How does a binder cover an oily patch on a helix while also satisfying the polar groups around it and the backbone of a neighbouring strand? That was the problem posed by this site on a Vulcanisaeta protein, the methylated-DNA-[protein]-cysteine S-methyltransferase DNA binding domain-containing protein.

The target sequence was: MRCVTLSIVGIGILEICIYSDKIREIRVRVGIDGIKNNNEEPIIKLILDYITGIAKPQDIIGHIELSPGLLGLAQVAMLSIPRGTVATYAQIARLLNTSPRAAGRLASANKLPVIVPCHRVIKSDGSLGGYSVSDTYVKSRLLMMEGVSISNGKVPKQYMVSSTVLVKNFRELLNHVSQGMVI

The starting nanobody was: EVQLVESGGGLVQPGGSLTLSCAASGFTFSNYHMAWYRQAPGKKRELVAGISISGKTAYADSVKGRFTISRDNAKNSVYLQMNSLRAEDTAVYYCAAIYYRLGEIPTIEFYWGQGTLVTVSS

A model of the two together, with the target as the first chain:
């Protein structure tokens, strides 16, 4: 297993660990200087394109190691939230046929932050959630980079993805994953 | 301090044309990919057009054939020529600057402008 680092100015460093050509784990590290690594890998270019919105979830989902079971479904559900939008824990819970509290636990168990966008999942009142200050800071900065405004600690309703769009994206992305898994 | 200042927005009739400009400062402009995004009232911000450091362009399907992005590195500026404007093109248009490199330390920077309003009268 090898790890590479990526610097995001204004946020920090992503440590991205790859096993068998799939991204297995991502750690977000605030206040750490960039670490030299092999920058010639096509996966780094894909990650940069994805973070900036040039590449889509379909382009990167075959390069990540989804968790087994319900957590993996939660990761696909979060990937289905379009860049520049947010979804509530209740919306995610509805996709997974579970409770909003359980959806919250699944989101916090996500080992692939940024790529699997748990930062796009918020409370129903528009607040970002009850994580530590540094976790809330990183979450707000990622949302702002994606063009989501935050006003008085809350995301305005215009950024909320509709349940219809979320369901459509979720079904499409699951179909994409199922085809790749058969092969 | 990084600044991106959009201009050229205004009121225009359907079928009309408009040119947006974005003046950049606080960074080495030729090293940054540039893009135009737009945000209609009550909608999310969406990519309209991008132009790479080498001049390679890409467009959203909704504007392809009607809009043209260009850059002038000597003037630190990026432009969006908008033709055949429609009511659905009504939005605040944002300039964005994106730097990433694959060198020894892969790095990303992303900056937004303040926006310029384009209104296509209905």
């Amino acid at each position: 297993m090898r790890c590479v680092t990526l610097s995001i100015v204004g946020i920090g460093i992503l440590e991205i660990c790859i096993y068998s050509d799939k991204i297995r784990e991502i750690r977000v590290r605030v206040g750490i200087d960039g670490i030299k690594n092999n920058n010639e890998e096509p996966i780094i270019k894909l990650i940069l394109d994805y973070i900036t919105g040039i590449a889509k979830p379909q382009d990167i989902i075959g390069h990540i190691e989804l968790s087994p079971g319900l957590l993996g479904l939660a990761q696909v559900a979060m990937l289905s939230i379009p860049r520049g939008t947010v979804a509530t824990y209740a919306q995610i819970a509805r996709l997974l046929n579970t409770s909003p509290r359980a959806a919250g636990r699944l989101a916090s168990a996500n080992k692939l932050p940024v790529i699997v966008p748990c930062h796009r999942v918020i409370k129903s009142d528009g607040s970002l959630g009850g994580y530590s200050v540094s976790d809330t800071y990183v979450k707000s900065r990622l949302l702002m980079m994606e063009g989501v405004s935050i006003s008085n600690g809350k995301v305005p309703k215009q950024y909320m993805v509709s349940s219809t769009v979320l369901v459509k994206n979720f079904r499409e992305l699951l179909n994409h994953v199922s085809q790749g898994m058969v092969i | 301090e990084v600044q991106l200042v959009e201009s050229g927005g205004g009121l225009v009739q359907p079928g009309g044309s408009l040119t947006l400009s974005c003046a950049a400062s606080g960074f080495t402009f030729s090293n940054y990919h540039m893009a135009w995004y737009r945000q209609a009232p009550g909608k999310k911000r969406e990519l309209v057009a991008g132009i790479s450091i080498s001049g390679k362009t890409a467009y959203a399907d909704s504007v392809k054939g009607r809009f043209t992005i260009s850059r002038d590195n000597a003037k630190n500026s990026v432009y969006l020529q908008m033709n055949s404007l429609r009511a659905e093109d009504t939005a605040v248009y944002y300039c964005a600057a994106i730097y990433y490199r694959l060198g020894e330390i892969p790095t990303i920077e992303f900056y937004w402008g303040q926006g310029t309003l384009v209104t296509v009268s209905s």

Every structure and every verdict on binding came from prediction, with nothing measured. Numbering runs sequentially along each chain and follows no antibody scheme. At the start, the binder's CDR3 loop paired with the backbone of target Ser7 and Val9 and lay against the helix carrying Leu48 and Thr52. Each step edited the parent, meaning the best binder so far.

The first step changed Tyr111 to Gly in CDR3, where the tyrosine had only grazed target Val9. Predicted binding was sharply reduced, and the parent stayed. No reliable pose emerged. So faint a contact hardly explained the loss, though glycine may have left the loop too flexible.

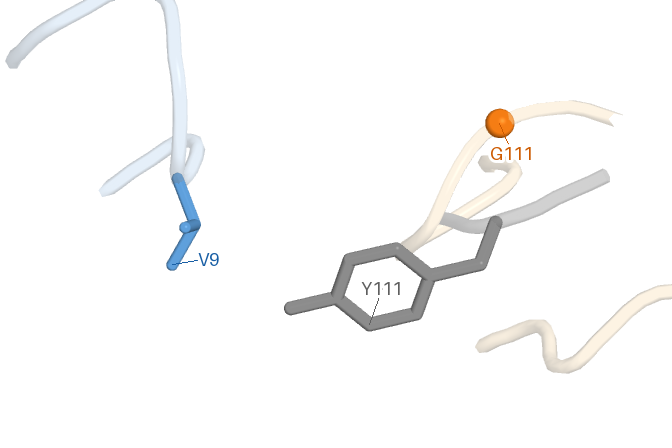
Tyr111 to Gly is overlaid on the parent's pose near target Val9, with the old side chain gray, the new residue orange and the target blue. Dashes in these pictures mark polar contacts in a single prediction; only those that persist from model to model count as bonds in the text.

Next came Tyr32 to Ala in CDR1 and Phe110 to Tyr in CDR3. Tyr32 had made no lasting contact, while Phe110 had rested on target Met145. Predicted affinity rose, and this became the parent. Ala32 stayed clear of the target, Tyr110 kept Met145, and binder Lys44 reached target Tyr159. The contacts did not reveal which edit helped.

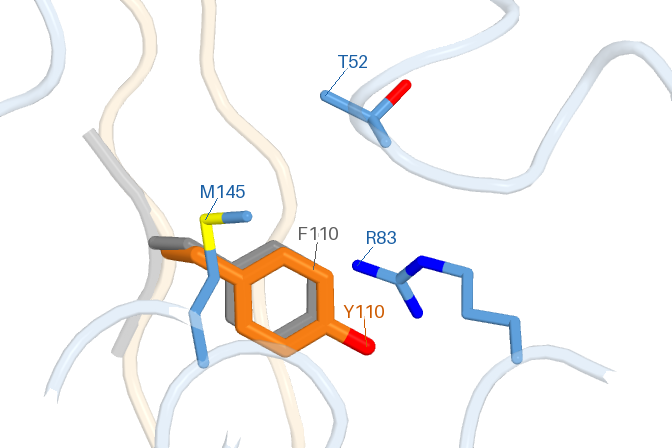
Phe110 to Tyr is shown with target Thr52, Arg83 and Met145.

The third step combined Tyr100 to Val, Pro106 to Ala and Thr107 to Arg in CDR3. On the target, the tyrosine had touched Leu48 and hydrogen-bonded to Asp49, the proline had touched Leu6 and Ile44 while pairing with Ser7, and the threonine had leaned on Ser7. The variant was predicted to bind worse and was dropped. Its new residues kept Leu48 and Ser7 but lost the other partners, suggesting that the smaller side chains covered too little surface.

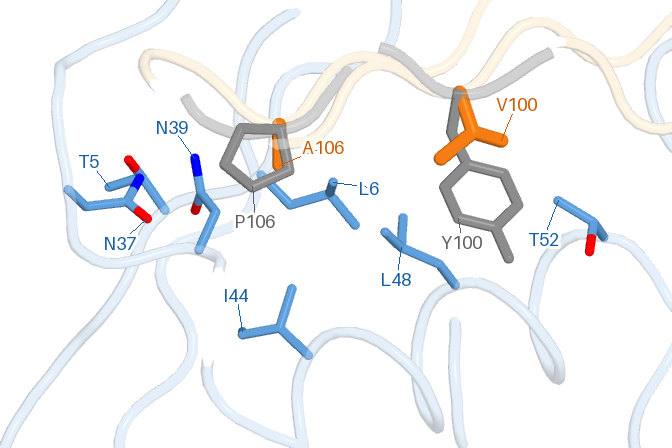
Pro106 to Ala and Tyr100 to Val appear near target Leu6, Ile44, Leu48 and Thr52.

Tyr100 to Pro then replaced that same partner of target Leu48 and Asp49 on its own. By the model, binding became far less likely, so the parent stood. The variant could not be placed with confidence. Proline probably bent the loop's backbone as well as removing the aromatic ring.

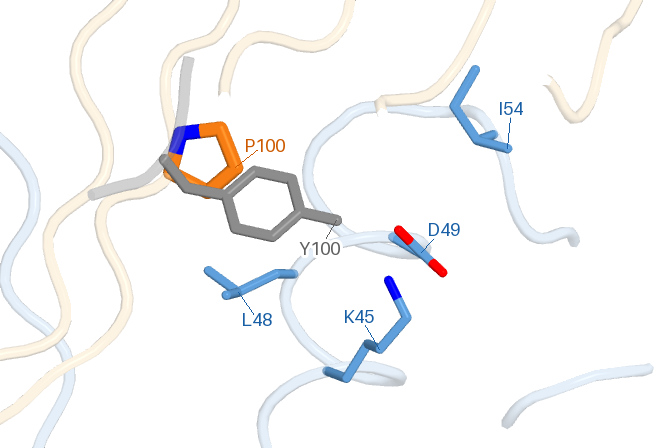
Tyr100 to Pro is shown with target Lys45, Leu48, Asp49 and Ile54.

The fifth step paired Gly103 to Ala with Ile108 to Arg in CDR3. The glycine's backbone had bonded to target Asn39. The isoleucine had paired with target Ser7 and Val9, its side chain among Ile8, Leu48, Ile51 and Thr52. The pair was computed to be highly unfavorable and was discarded. No convincing pose remained, plausibly because a charge had entered a greasy pocket, although Ala103 may have contributed.

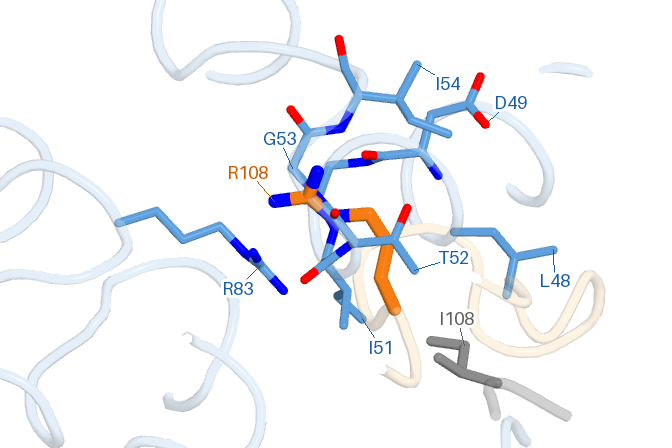
Ile108 to Arg is overlaid on the parent's pose near target Leu48, Ile51 and Thr52.

Ile108 to Leu followed, in that pocket between the target's strand and helix. Predicted binding was greatly improved, giving a new parent. Leucine kept the backbone pairing and the packing partners except target Ile51, and binder Trp112 gained a hydrogen bond to the backbone of target Met145. Moving the side chain's branch outward may have eased the fit in this particular parent.

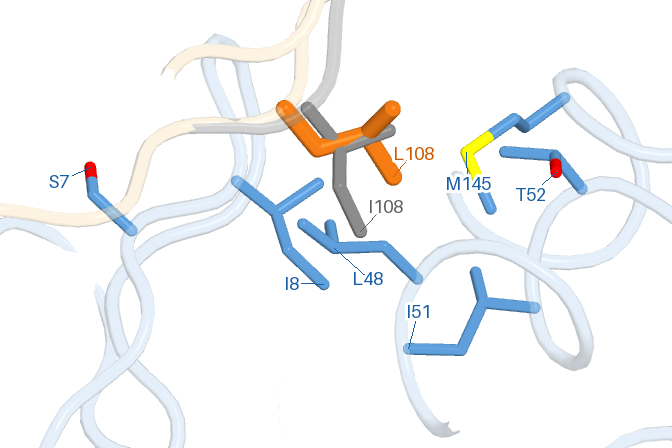
Ile108 to Leu appears among target Ser7, Ile8, Leu48, Ile51, Thr52 and Met145.

The seventh step changed His33 to Asn in CDR1, where histidine had just brushed target Ile54. The variant was predicted to bind better and was carried forward. The pose shifted, and Asn33 lay against target Leu48, Thr52 and Ile54, hydrogen-bonding to Asp49 and Thr52. Binder Tyr100 gave up its bond to Asp49, while framework Tyr37 and Arg45 gained bonds to target Arg83 and Tyr159, respectively. A compact amide, able to donate and accept hydrogen bonds, seemed to suit the helix's polar groups.

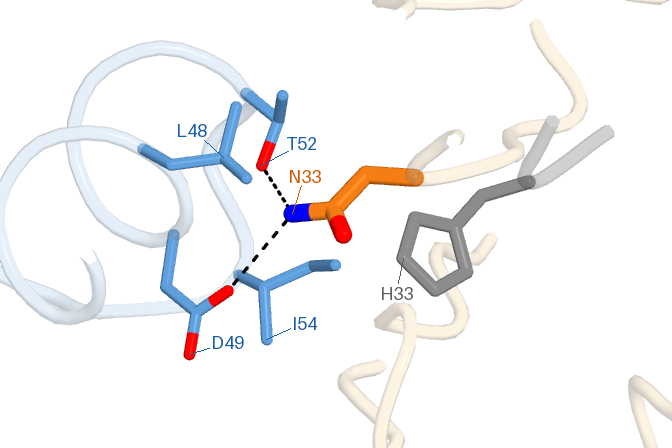
His33 to Asn is shown with target Leu48, Asp49, Thr52 and Ile54.

Then came Asn33 to Ser, at that helix contact, and Pro106 to Gln, where the backbone had paired with target Ser7. Predicted affinity fell steeply, and neither edit was kept. Gln106 retained the pairing and added a bond to the backbone of target Asn39, but Ser33 merely touched target Thr52. Serine was probably too short to replace the amide's bonds, though losing the rigid proline could also have mattered.

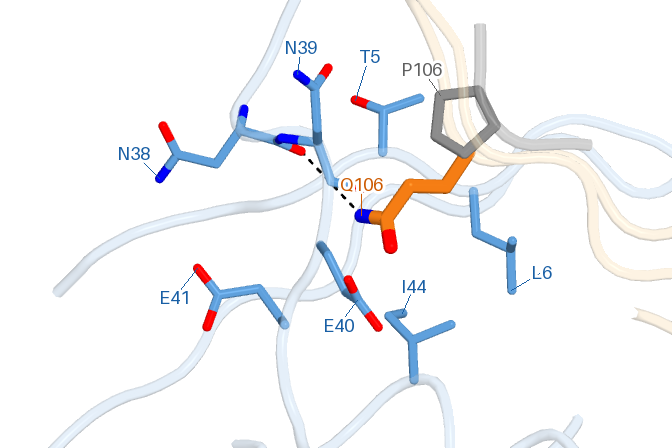
Pro106 to Gln appears near target Leu6, Asn39 and Ile44.

The ninth step joined Gly50 to Ile in CDR2 with Gly103 to His and Leu108 to Val. The glycines had skimmed target Ile54 and Asn37, respectively, and the leucine had sat against target Leu6, Ile8 and Leu48. This variant was predicted to bind much worse and was set aside. Ile50 met target Thr52 and Ile54, His103 bonded to target Asn39, and Val108's side chain kept only Ile8. Binder Asn33 lost much of its hold on the helix, so crowding by Ile50 was one possible cause.

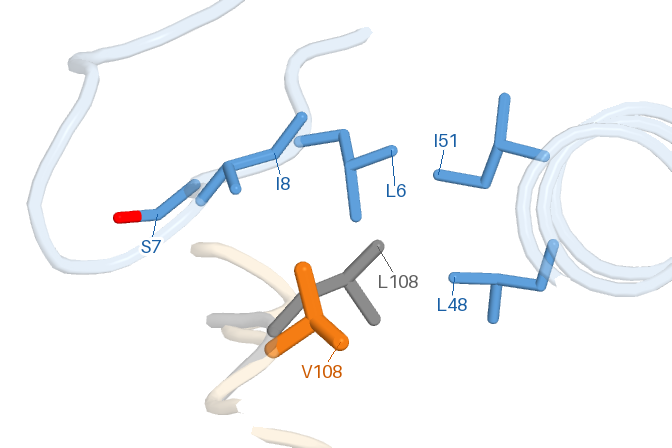
Leu108 to Val is shown with target Leu6, Ser7, Ile8, Leu48 and Ile51.

Leu108 to Val was next combined with Lys56 to Met in CDR2 and Glu104 to Val in CDR3. The leucine had occupied its pocket, the lysine had touched target Ile54, and the glutamate had lacked a steady partner. Predicted binding was essentially unchanged, and the parent remained. Met56 touched target Asp49 and Ile54, Val104 grazed target Asn37, and Val108 kept all of leucine's partners. Valine thus seemed tolerable, pointing toward the glycine replacements in the previous step.

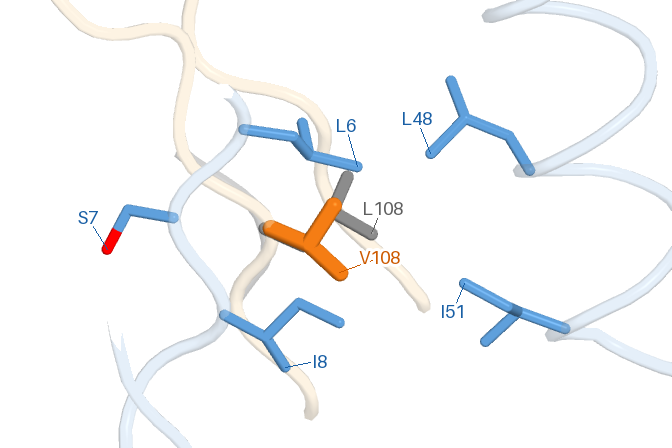
Leu108 to Val appears in this variant beside target Leu6, Ile8 and Leu48.

The eleventh step changed Tyr59 to Trp, at a CDR2 position without a stable target contact. Predicted affinity held about level, and the edit was left behind. Tryptophan found no partner either, presumably because it lay outside the interface.

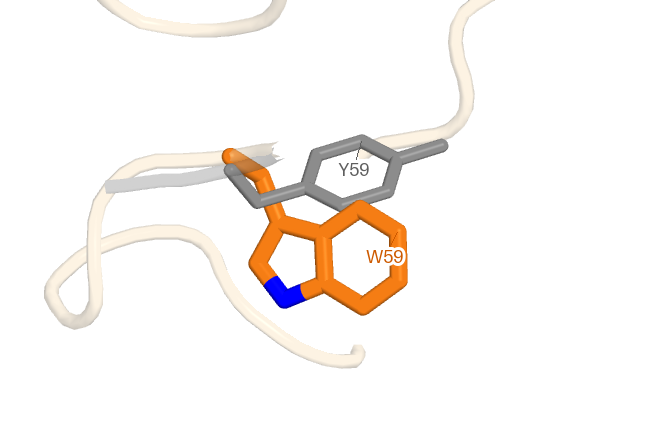
Tyr59 to Trp is shown with no target residue close enough to draw.

The next step made the CDR3 edits Ile98 to Ala, Leu108 to Ile and Tyr110 to Phe. On the target, Ile98 had covered Leu48, Ile51 and Thr52, Leu108 had touched Leu6, Ile8 and Leu48, and Tyr110 had touched Met145. The combination was computed to be favorable and became the parent. Ala98 scarcely reached the helix and Ile108 kept Leu6 and Leu48, while Phe110 spread across target Ile8, Ile51, Thr52 and Met145. Alanine may have made room for the ring, though no edit was isolated.

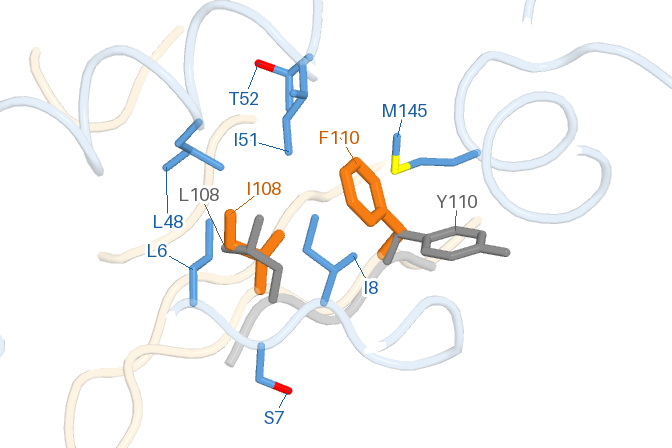
Leu108 to Ile and Tyr110 to Phe appear with target Leu6, Ile8, Leu48, Ile51, Thr52 and Met145.

The thirteenth step brought Asn33 to Phe, Ala98 to Val and Ile105 to Thr. The asparagine had bonded to target Asp49 and Thr52, the alanine had grazed the helix, and the CDR3 isoleucine had touched target Thr5, Ser7 and Gly34. Predicted binding was greatly reduced, and the parent stayed. Phe33 met the helix without hydrogen bonds, Val98 touched Thr52, and Thr105 bonded to the backbone of target Ile35. Binder Phe110 lost target Ile8, Ile51 and Thr52, so both the missing amide and renewed crowding were plausible causes.

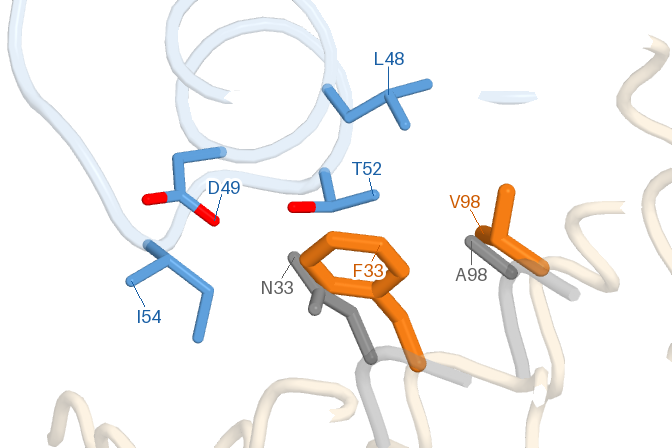
Asn33 to Phe and Ala98 to Val are shown with target Leu48, Asp49, Thr52 and Ile54.

Ile108 to Leu was then tried in this parent, where isoleucine had touched target Leu6 and Leu48. By the model, the variant was about as likely to bind, so isoleucine remained. Leucine kept the backbone pairing and traded Leu6 for target Ile51. Its earlier advantage apparently depended on its surroundings.

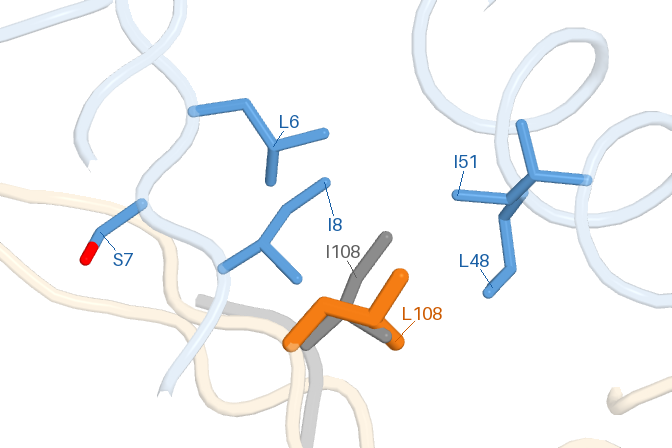
Ile108 to Leu appears with target Leu6, Ser7, Ile8, Leu48 and Ile51.

Another step combined Ile53 to Phe in CDR2 with Glu104 to Ala and Phe110 to Leu. Ile53 had brushed target Leu48, Glu104 had formed a salt bridge with target Lys36, and Phe110 had covered target Ile8, Ile51, Thr52 and Met145. Predicted affinity barely moved, and the parent was retained. Phe53 met target Lys45 and Leu48, Ala104 paired with the backbone of target Asn37, and Leu110 kept Ile8 and Met145. Gains and losses may have cancelled.

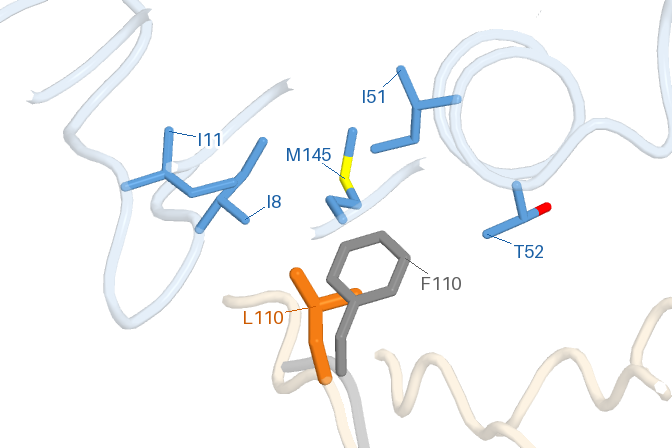
Phe110 to Leu is shown with target Ile8, Ile11, Ile51, Thr52 and Met145.

The best design overall came from the twelfth step and was predicted to bind far better than the start. Its net edits were Tyr32 to Ala, His33 to Asn and Ile98 to Ala.

Its sequence was: EVQLVESGGGLVQPGGSLTLSCAASGFTFSNANMAWYRQAPGKKRELVAGISISGKTAYADSVKGRFTISRDNAKNSVYLQMNSLRAEDTAVYYCAAAYYRLGEIPTIEFYWGQGTLVTVSS

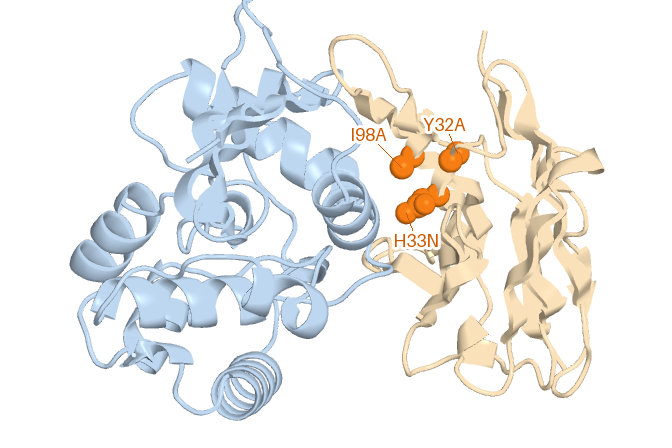
The whole complex shows the target in pale blue and the binder in pale orange, with side chains that differ from the start as orange spheres.

So what did this target want? The predictions favored a CDR3 backbone paired with target Ser7 and Val9, and a branched hydrophobic side chain at binder position 108. They favored a small amide at binder position 33, bonding to target Asp49 and Thr52, and a small residue at 98 together with a hydrophobic one at 110. Binder Tyr100 and Tyr111 were worth keeping, whereas the salt bridge from Glu104 appeared dispensable. The changes to avoid in the binder were proline at 100 and glycine at 111 and, on the less certain evidence of combined edits, a charge at 108, bulk at 50, and serine or phenylalanine at 33.